The target is a bacterial antibiotic biosynthesis monooxygenase: MFVIAGTIAVDPSKRAQAVEPAAEMMRETRKEPGNLDYAFSLDMGEPGTIRVFEQWESQEALDLHFASPHMARFRETLGELGITGMNMQRYEIESVGPLF

The starting binder is a nanobody, numbered sequentially along its chain: QVQLQESGGGLVQAGGSLRLSCAASGSTSSISLMGWYRQAPGKEREFVAGITSRGATGYADSVKGRFTISRDNDTVYLQMNSLKPEDTAVYYCAADTDLSISYFLGPDYWGQGTQVTVSS

Here is the predicted structure of the unmutated complex.
Amino acid sequence: MFVIAGTIAVDPSKRAQAVEPAAEMMRETRKEPGNLDYAFSLDMGEPGTIRVFEQWESQEALDLHFASPHMARFRETLGELGITGMNMQRYEIESVGPLF
Amino acid sequence: QVQLQESGGGLVQAGGSLRLSCAASGSTSSISLMGWYRQAPGKEREFVAGITSRGATGYADSVKGRFTISRDNDTVYLQMNSLKPEDTAVYYCAADTDLSISYFLGPDYWGQGTQVTVSS
């Protein structure tokens, strides 16, 4: 089990055009076996930053996600919008539980 | 650097089959995802099929059940069965090498394309 988290940088004037494509991407990805969580969120302090949080059961689940048609559609949409940066990290998870 | 060379396009009657090939050369050990895209005249380019270096596959809904993507080392194939006039397009091979950087960006490398024409 692991987390992928990071940021996508977009021109703030084009951010609204990303909302429905991102919502579609979240809806389709959340149907995938082995996806435990998948979220795009707007950063309240940085108008051009979209925060990304993903949780996956296995590398096999992530590989199926990379090959998926909804991933390809989303990448095409972001390419057309002209994203200005991206920083994604993988976190290997030892344990997950209640905060206390 | 990666270079991609498509082959196998041509003219075929509706209901027929074609097999496309994409040979990758150069720094091919870094390829993590390869795929096929197509563009019909006057239309936007669209995803057809993809395959990861570990063998996971995915298909556009319009071709699922009719097309099969496969990989043998640095060559990726697209078997296209039950072809329809709507499948007429230039088919492009594409590859991604560093998903840590290109994760949500489009493919890093593109072939020159091969024409598929399906007559009614």
């Amino acid at each position: 089990m692991f987390v992928i988290a990071g940021t996508i940088a977009v021109d703030p004037s084009k951010r609204a055009q990303a909302v429905e494509p991102a919502a579609e991407m979240m809806r389709e990805t959340r149907k995938e076996p082995g996806n435990l969580d998948y979220a795009f969120s707007l950063d309240m302090g940085e108008p051009g930053t979209i925060r990304v949080f993903e949780q996956w059961e296995s590398q096999e689940a992530l590989d199926l996600h990379f090959a998926s048609p909804h991933m390809a559609r989303f990448r095409e949409t972001l390419g057309e919008l002209g994203i200005t940066g991206m920083n994604m990290q993988r976190y290997e998870i030892e344990s997950v539980g209640p905060l206390f | 650097q990666v270079q991609l060379q498509e082959s196998g396009g041509g003219l075929v009657q509706a209901g027929g089959s074609l097999r496309l090939s994409c040979a990758a050369s150069g720094s091919t050990s870094s390829i993590s995802l390869m795929g096929w895209y197509r563009q019909a005249p006057g239309k936007e380019r669209e995803f057809v099929a993809g395959i990861t270096s570990r063998g996971a596959t995915g298909y556009a809904d319009s071709v699922k059940g009719r097309f099969t993507i496969s990989r043998d080392n640095d060559t990726v194939y697209l078997q296209m069965n039950s072809l329809k006039p709507e499948d007429t397009a230039v088919y492009y091979c594409a590859a991604d090498t560093d998903l840590s950087i290109s994760y949500f960006l489009g493919p890093d490398y593109w072939g020159q394309g091969t024409q598929v024409t399906v007559s009614s």

The site spans helices and strands of the target. The binder's CDR3 reaches a largely hydrophobic pocket lined by target I8, F40, M71, F74, M86 and M88, with R75 alongside. CDR2 lies against the helix carrying target D63 and L64.

All structures here are modeled, so every effect on binding is a prediction rather than a measurement. Each round is compared with the parent, the best design up to that point.

## Round 1: position 56

A56H, in CDR2, is predicted to weaken binding. Alanine rests against target D63 and L64. Histidine keeps both, reaches target E60 and hydrogen bonds to D63. The extra contacts do not explain the loss, though a bulky polar ring may be costly to fit here.

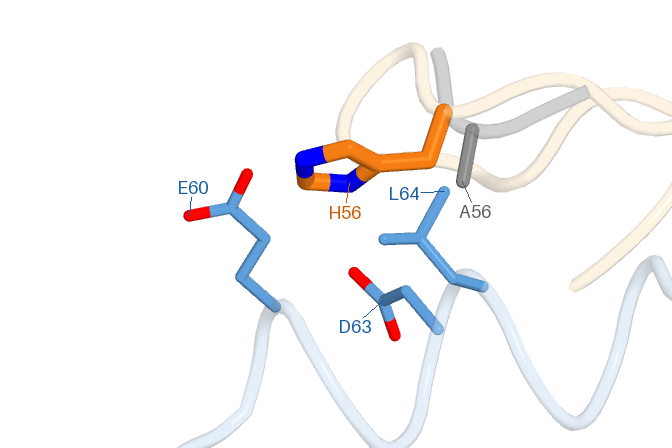
A56H beside target E60, D63 and L64, with the old side chain in gray, the new one in orange and target residues in blue. Here and below, any dashes link polar atoms that lie close in one sampled model; a bond that most other predictions lack is treated as absent in the text.

## Round 2: positions 104 and 105

F104I+L105V, in CDR3, is expected to hurt badly. F104 fills the pocket, whereas isoleucine loses target F40, V52, M71, F74 and M88. Valine gives up L105's packing and its backbone hydrogen bond to target R75. Smaller side chains probably leave the site underfilled, but their separate costs are unknown.

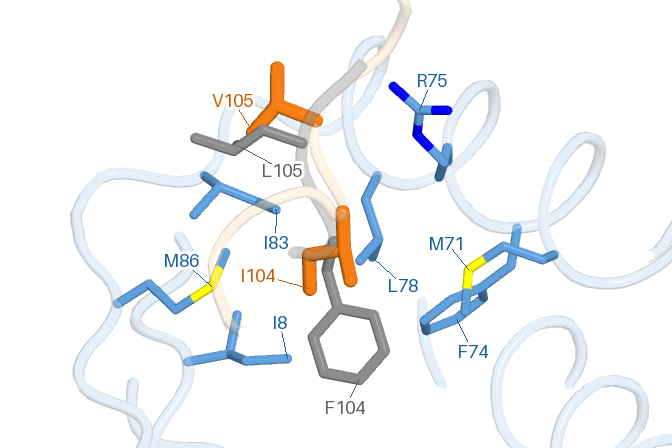
F104I+L105V with target I8, M71, F74, R75, L78, I83 and M86.

## Round 3: position 58

G58V makes the design much less likely to bind, by the model. This CDR2 glycine only grazes target A67, and with valine the nanobody has no reliable placement. There may be too little room for a branched side chain.

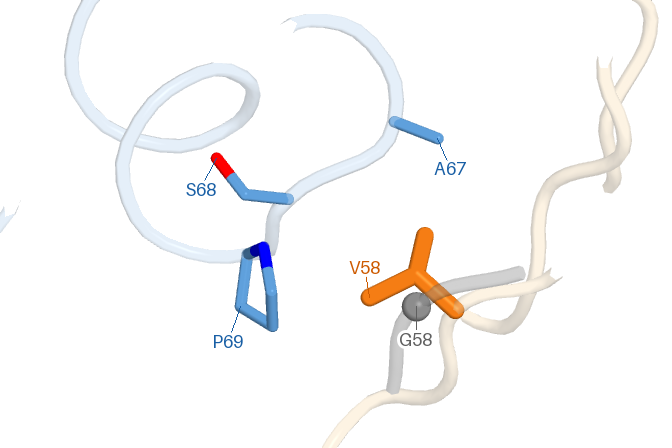
G58V near target A67, S68 and P69.

## Round 4: positions 52 and 103

T52V+Y103P is predicted to strengthen binding and becomes the parent. In CDR2, valine sits against target D63 as threonine did. In CDR3, proline retains target F66, M86 and M88 but gives up tyrosine's other contacts, including hydrogen bonds to target E54 and R75. Binder L105 gains target L78. Proline may stiffen the loop in a useful shape, although neither substitution is tested alone.

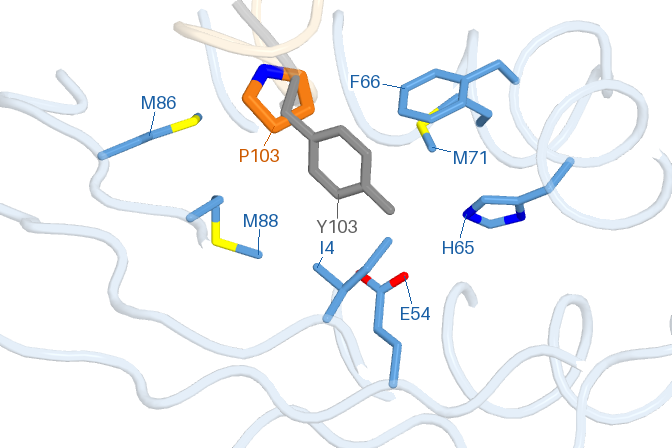
Y103P with target I4, E54, H65, F66, M71, M86 and M88.

## Round 5: position 101

I101E is predicted to be neutral, and the parent stays. Both side chains merely brush target M86, which likely explains why this CDR3 position accepts a charge.

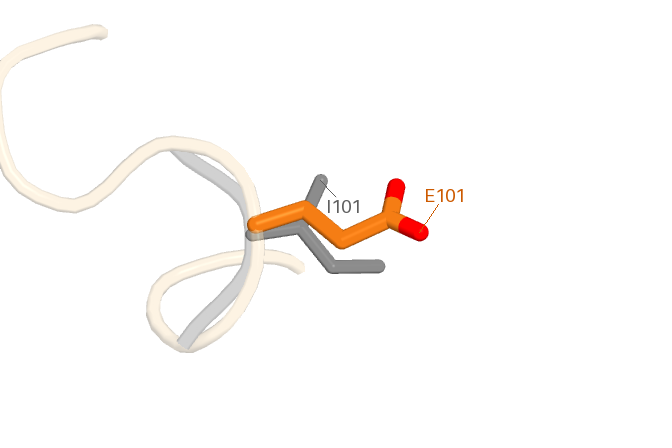
I101E, with no target residue close enough to draw.

## Round 6: positions 50 and 103

G50K+P103F is computed to be strongly unfavorable. Lysine in CDR2 presses against target A67 but puts a positive charge near target R75. Phenylalanine trades proline's contacts with target M86 and M88 for M71 and R75, while binder F104 loses target F40 and M71. Charge repulsion, a disturbed pocket fit or both could be responsible.

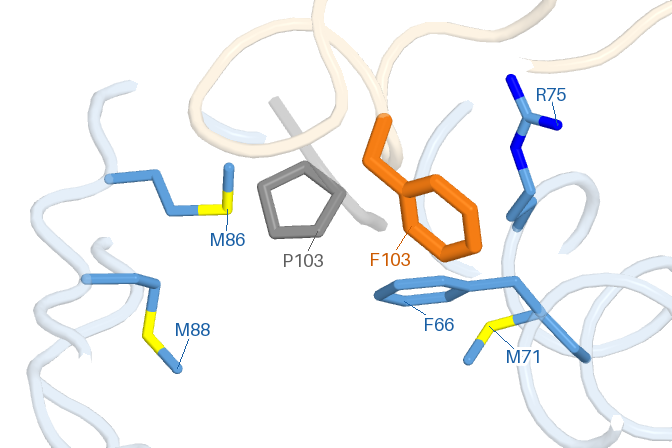
P103F with target F66, M71, R75, M86 and M88.

## Round 7: position 58

The substitution G58W is predicted to weaken binding sharply. Replacing the glycine beside target A67 again leaves no dependable pose. Together with valine, tryptophan suggests that this spot needs either glycine's small size or its backbone freedom.

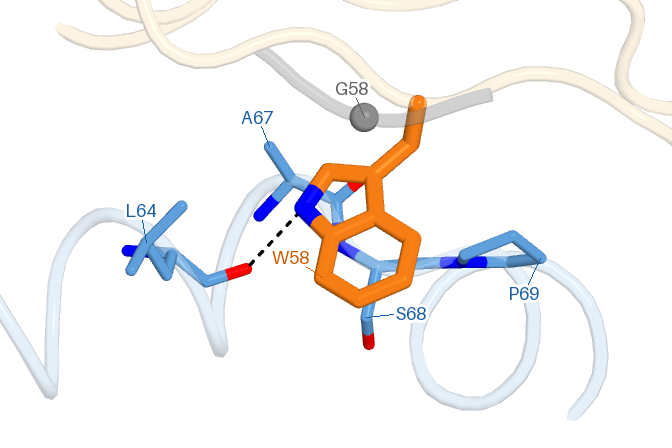
G58W near target L64, A67, S68 and P69.

## Round 8: position 59

Y59D is expected to make little difference and is not kept. The CDR2 tyrosine skims target A67 and P69, and aspartate skims only P69, so there seems to be little to lose.

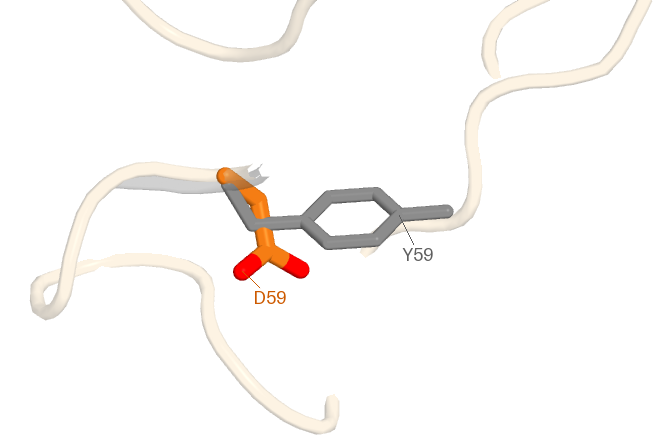
Y59D, with no target residue near enough to show.

## Round 9: positions 102 and 105

S102E+L105E, in CDR3, is predicted to be deleterious. Serine hardly meets the target, while E102 hydrogen bonds to target Y38 and H65 but approaches the negatively charged target E54. E105 keeps most of leucine's contacts but loses target L78, and binder P103 slips off target M86 and M88. The new hydrogen bonds may not repay placing acids beside another acid and against hydrophobic surface.

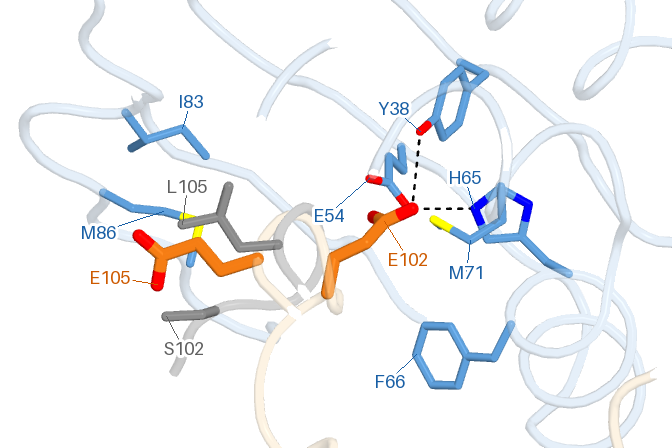
S102E+L105E with target Y38, E54, H65, F66, M71, I83 and M86.

## Round 10: position 54

With R54I, the model finds binding far less likely. The CDR2 arginine lies against target Q59 and forms a salt bridge with target D63. Isoleucine still touches D63 but loses both Q59 and the bridge, suggesting that arginine's reach and charge matter here.

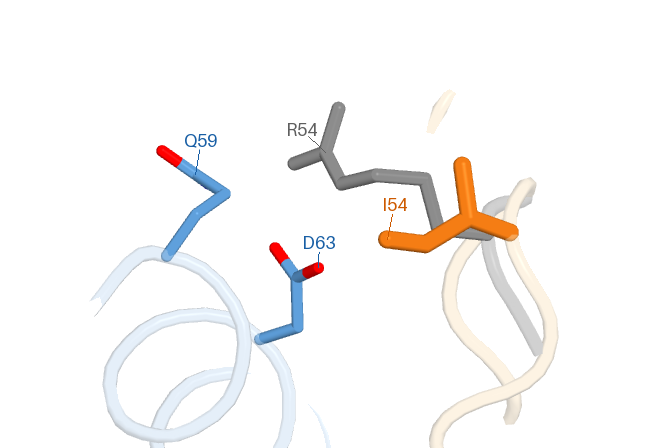
R54I with target Q59 and D63.

## Round 11: positions 56 and 105

A56L+L105Y is expected to hurt severely. In the parent, A56 meets target D63 and L64, and L105 meets target L78, I83 and M86. The variant cannot be placed with confidence, so its contacts are unknown. Crowding at either enlarged position is plausible.

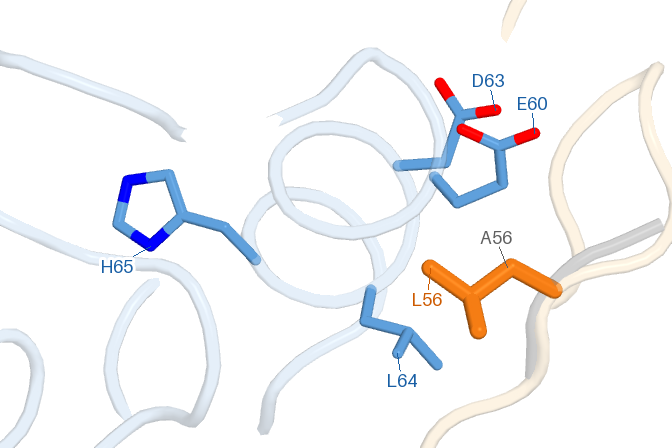
A56L laid onto the parent's pose, beside target E60, D63, L64 and H65.

## Round 12: positions 102 and 103

S102R+P103Q is computed to be unfavorable. Arginine, like serine, scarcely reaches target M86. Glutamine keeps target F66 and gains a backbone hydrogen bond to target R75, but loses M86 and M88. Every variant that replaces P103 has lost those methionines, hinting that proline's packing is useful, though each also carries a second substitution.

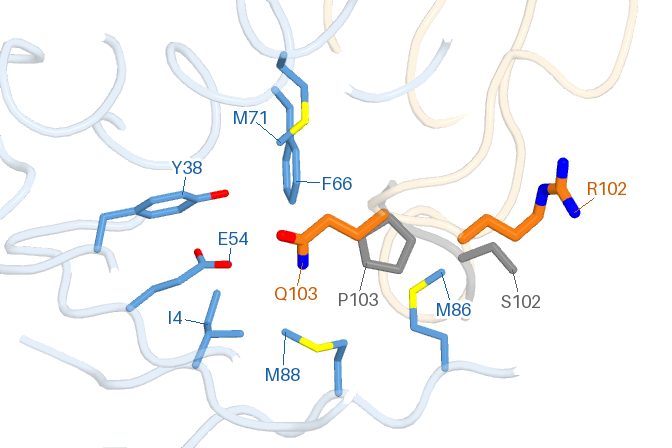
S102R+P103Q with target I4, Y38, E54, F66, M71, M86 and M88.

## Round 13: position 96

D96K, in CDR3, is predicted to be beneficial and is carried forward. Aspartate forms a salt bridge with target R75, whereas lysine makes almost no contact with it. The backbone hydrogen bond to R75 moves from binder L105 to P103, L105 loses target L78, and framework F47 loses target S68. These contacts do not readily explain the gain, which shows that a modeled salt bridge can be dispensable.

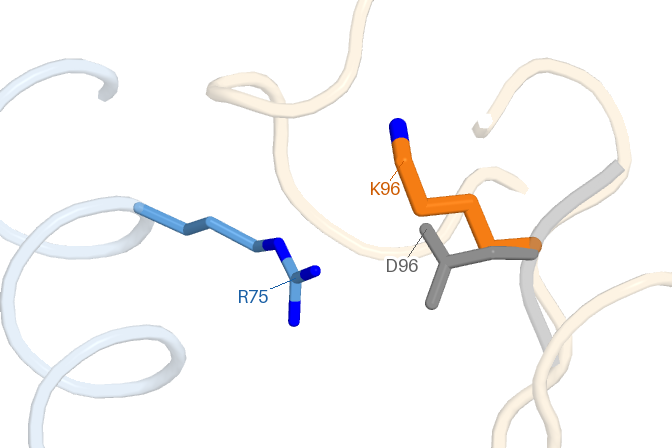
D96K beside target R75.

## Round 14: positions 101 and 106

I101E+G106P, in CDR3, is expected to help and gives a new parent. Position 101 remains peripheral. Where glycine only grazed target R75, proline packs against R75 and G79. Binder S102 gains target M86, while P103 loses target F66 and L105 loses target I83. Since I101E alone was neutral in an earlier parent, proline is the likelier contributor, perhaps through added packing and a stiffer loop.

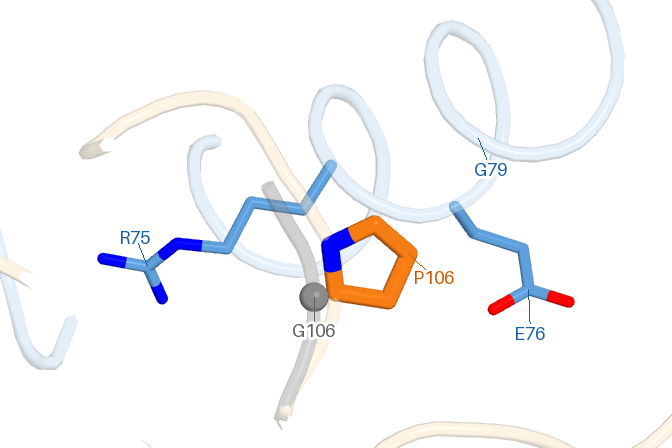
G106P with target R75, E76 and G79.

## Round 15: positions 50 and 59

For G50A+Y59P, in CDR2, predicted binding is essentially unchanged, so the parent stands. Alanine makes fuller contact with target A67 than glycine does, and proline stays as marginal to target P69 as tyrosine. Binder L105 regains target I83, with no evident net benefit.

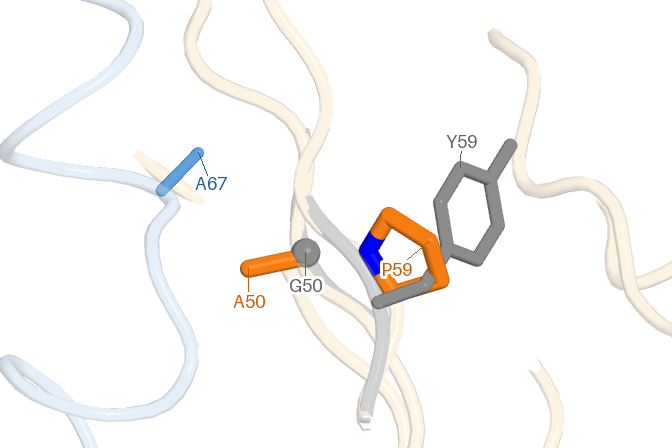
G50A+Y59P with target A67.

## Round 16: positions 99 and 105

L99Y+L105I, in CDR3, is predicted to be highly deleterious. The parent's L99 rests on target F66, and L105 on target T84 and M86. The variant yields no trustworthy pose. Tyrosine's bulk or isoleucine's branching near the backbone could disrupt the loop's fit, but the pair cannot be separated.

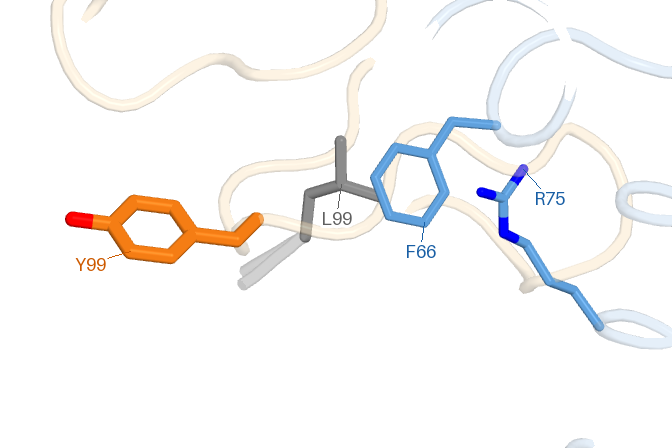
L99Y laid onto the parent's pose, near target F66 and R75.

## The final design

The best design comes from round 14 and carries T52V+D96K+I101E+Y103P+G106P: QVQLQESGGGLVQAGGSLRLSCAASGSTSSISLMGWYRQAPGKEREFVAGIVSRGATGYADSVKGRFTISRDNDTVYLQMNSLKPEDTAVYYCAAKTDLSESPFLPPDYWGQGTQVTVSS

By the model, it is far more likely to bind than the start, and its interface is confidently predicted.

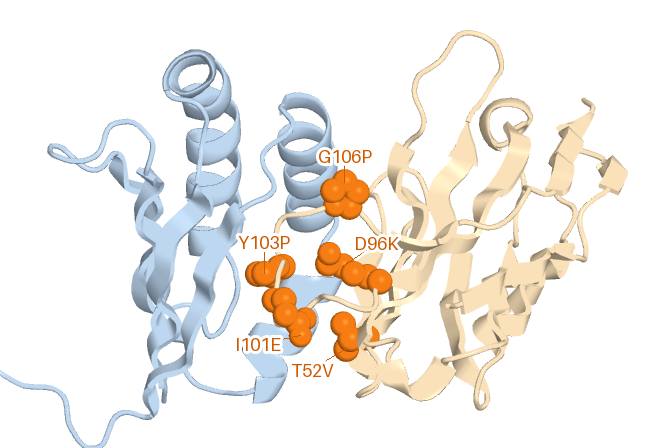
The final complex, with the target in pale blue, the binder in pale orange and side chains that differ from the start as orange spheres.

## What this target wants

The predictions favor a large aromatic at binder 104, filling the pocket formed by target I8, F40, V52, M71, F74, M86 and M88. Around it, they favor a compact, proline-containing loop: P103 against target M86 and M88, L105 against T84 and M86, and P106 against R75 and G79, with L99 on target F66. Every replacement of L105 fared worse, though always with a partner substitution. At binder 96, lysine is preferred to aspartate.

In CDR2, the model favors R54 paired with target D63, a small residue at 56 and glycine at 58, with the retained V52 touching target D63 and F66. Binder positions 59 and 101 appear tolerant.

The changes to avoid, by these predictions, are adding bulk at binder 56 or 58 and removing R54. Paired substitutions also caution against shrinking F104 and against placing like charges near target E54 or R75.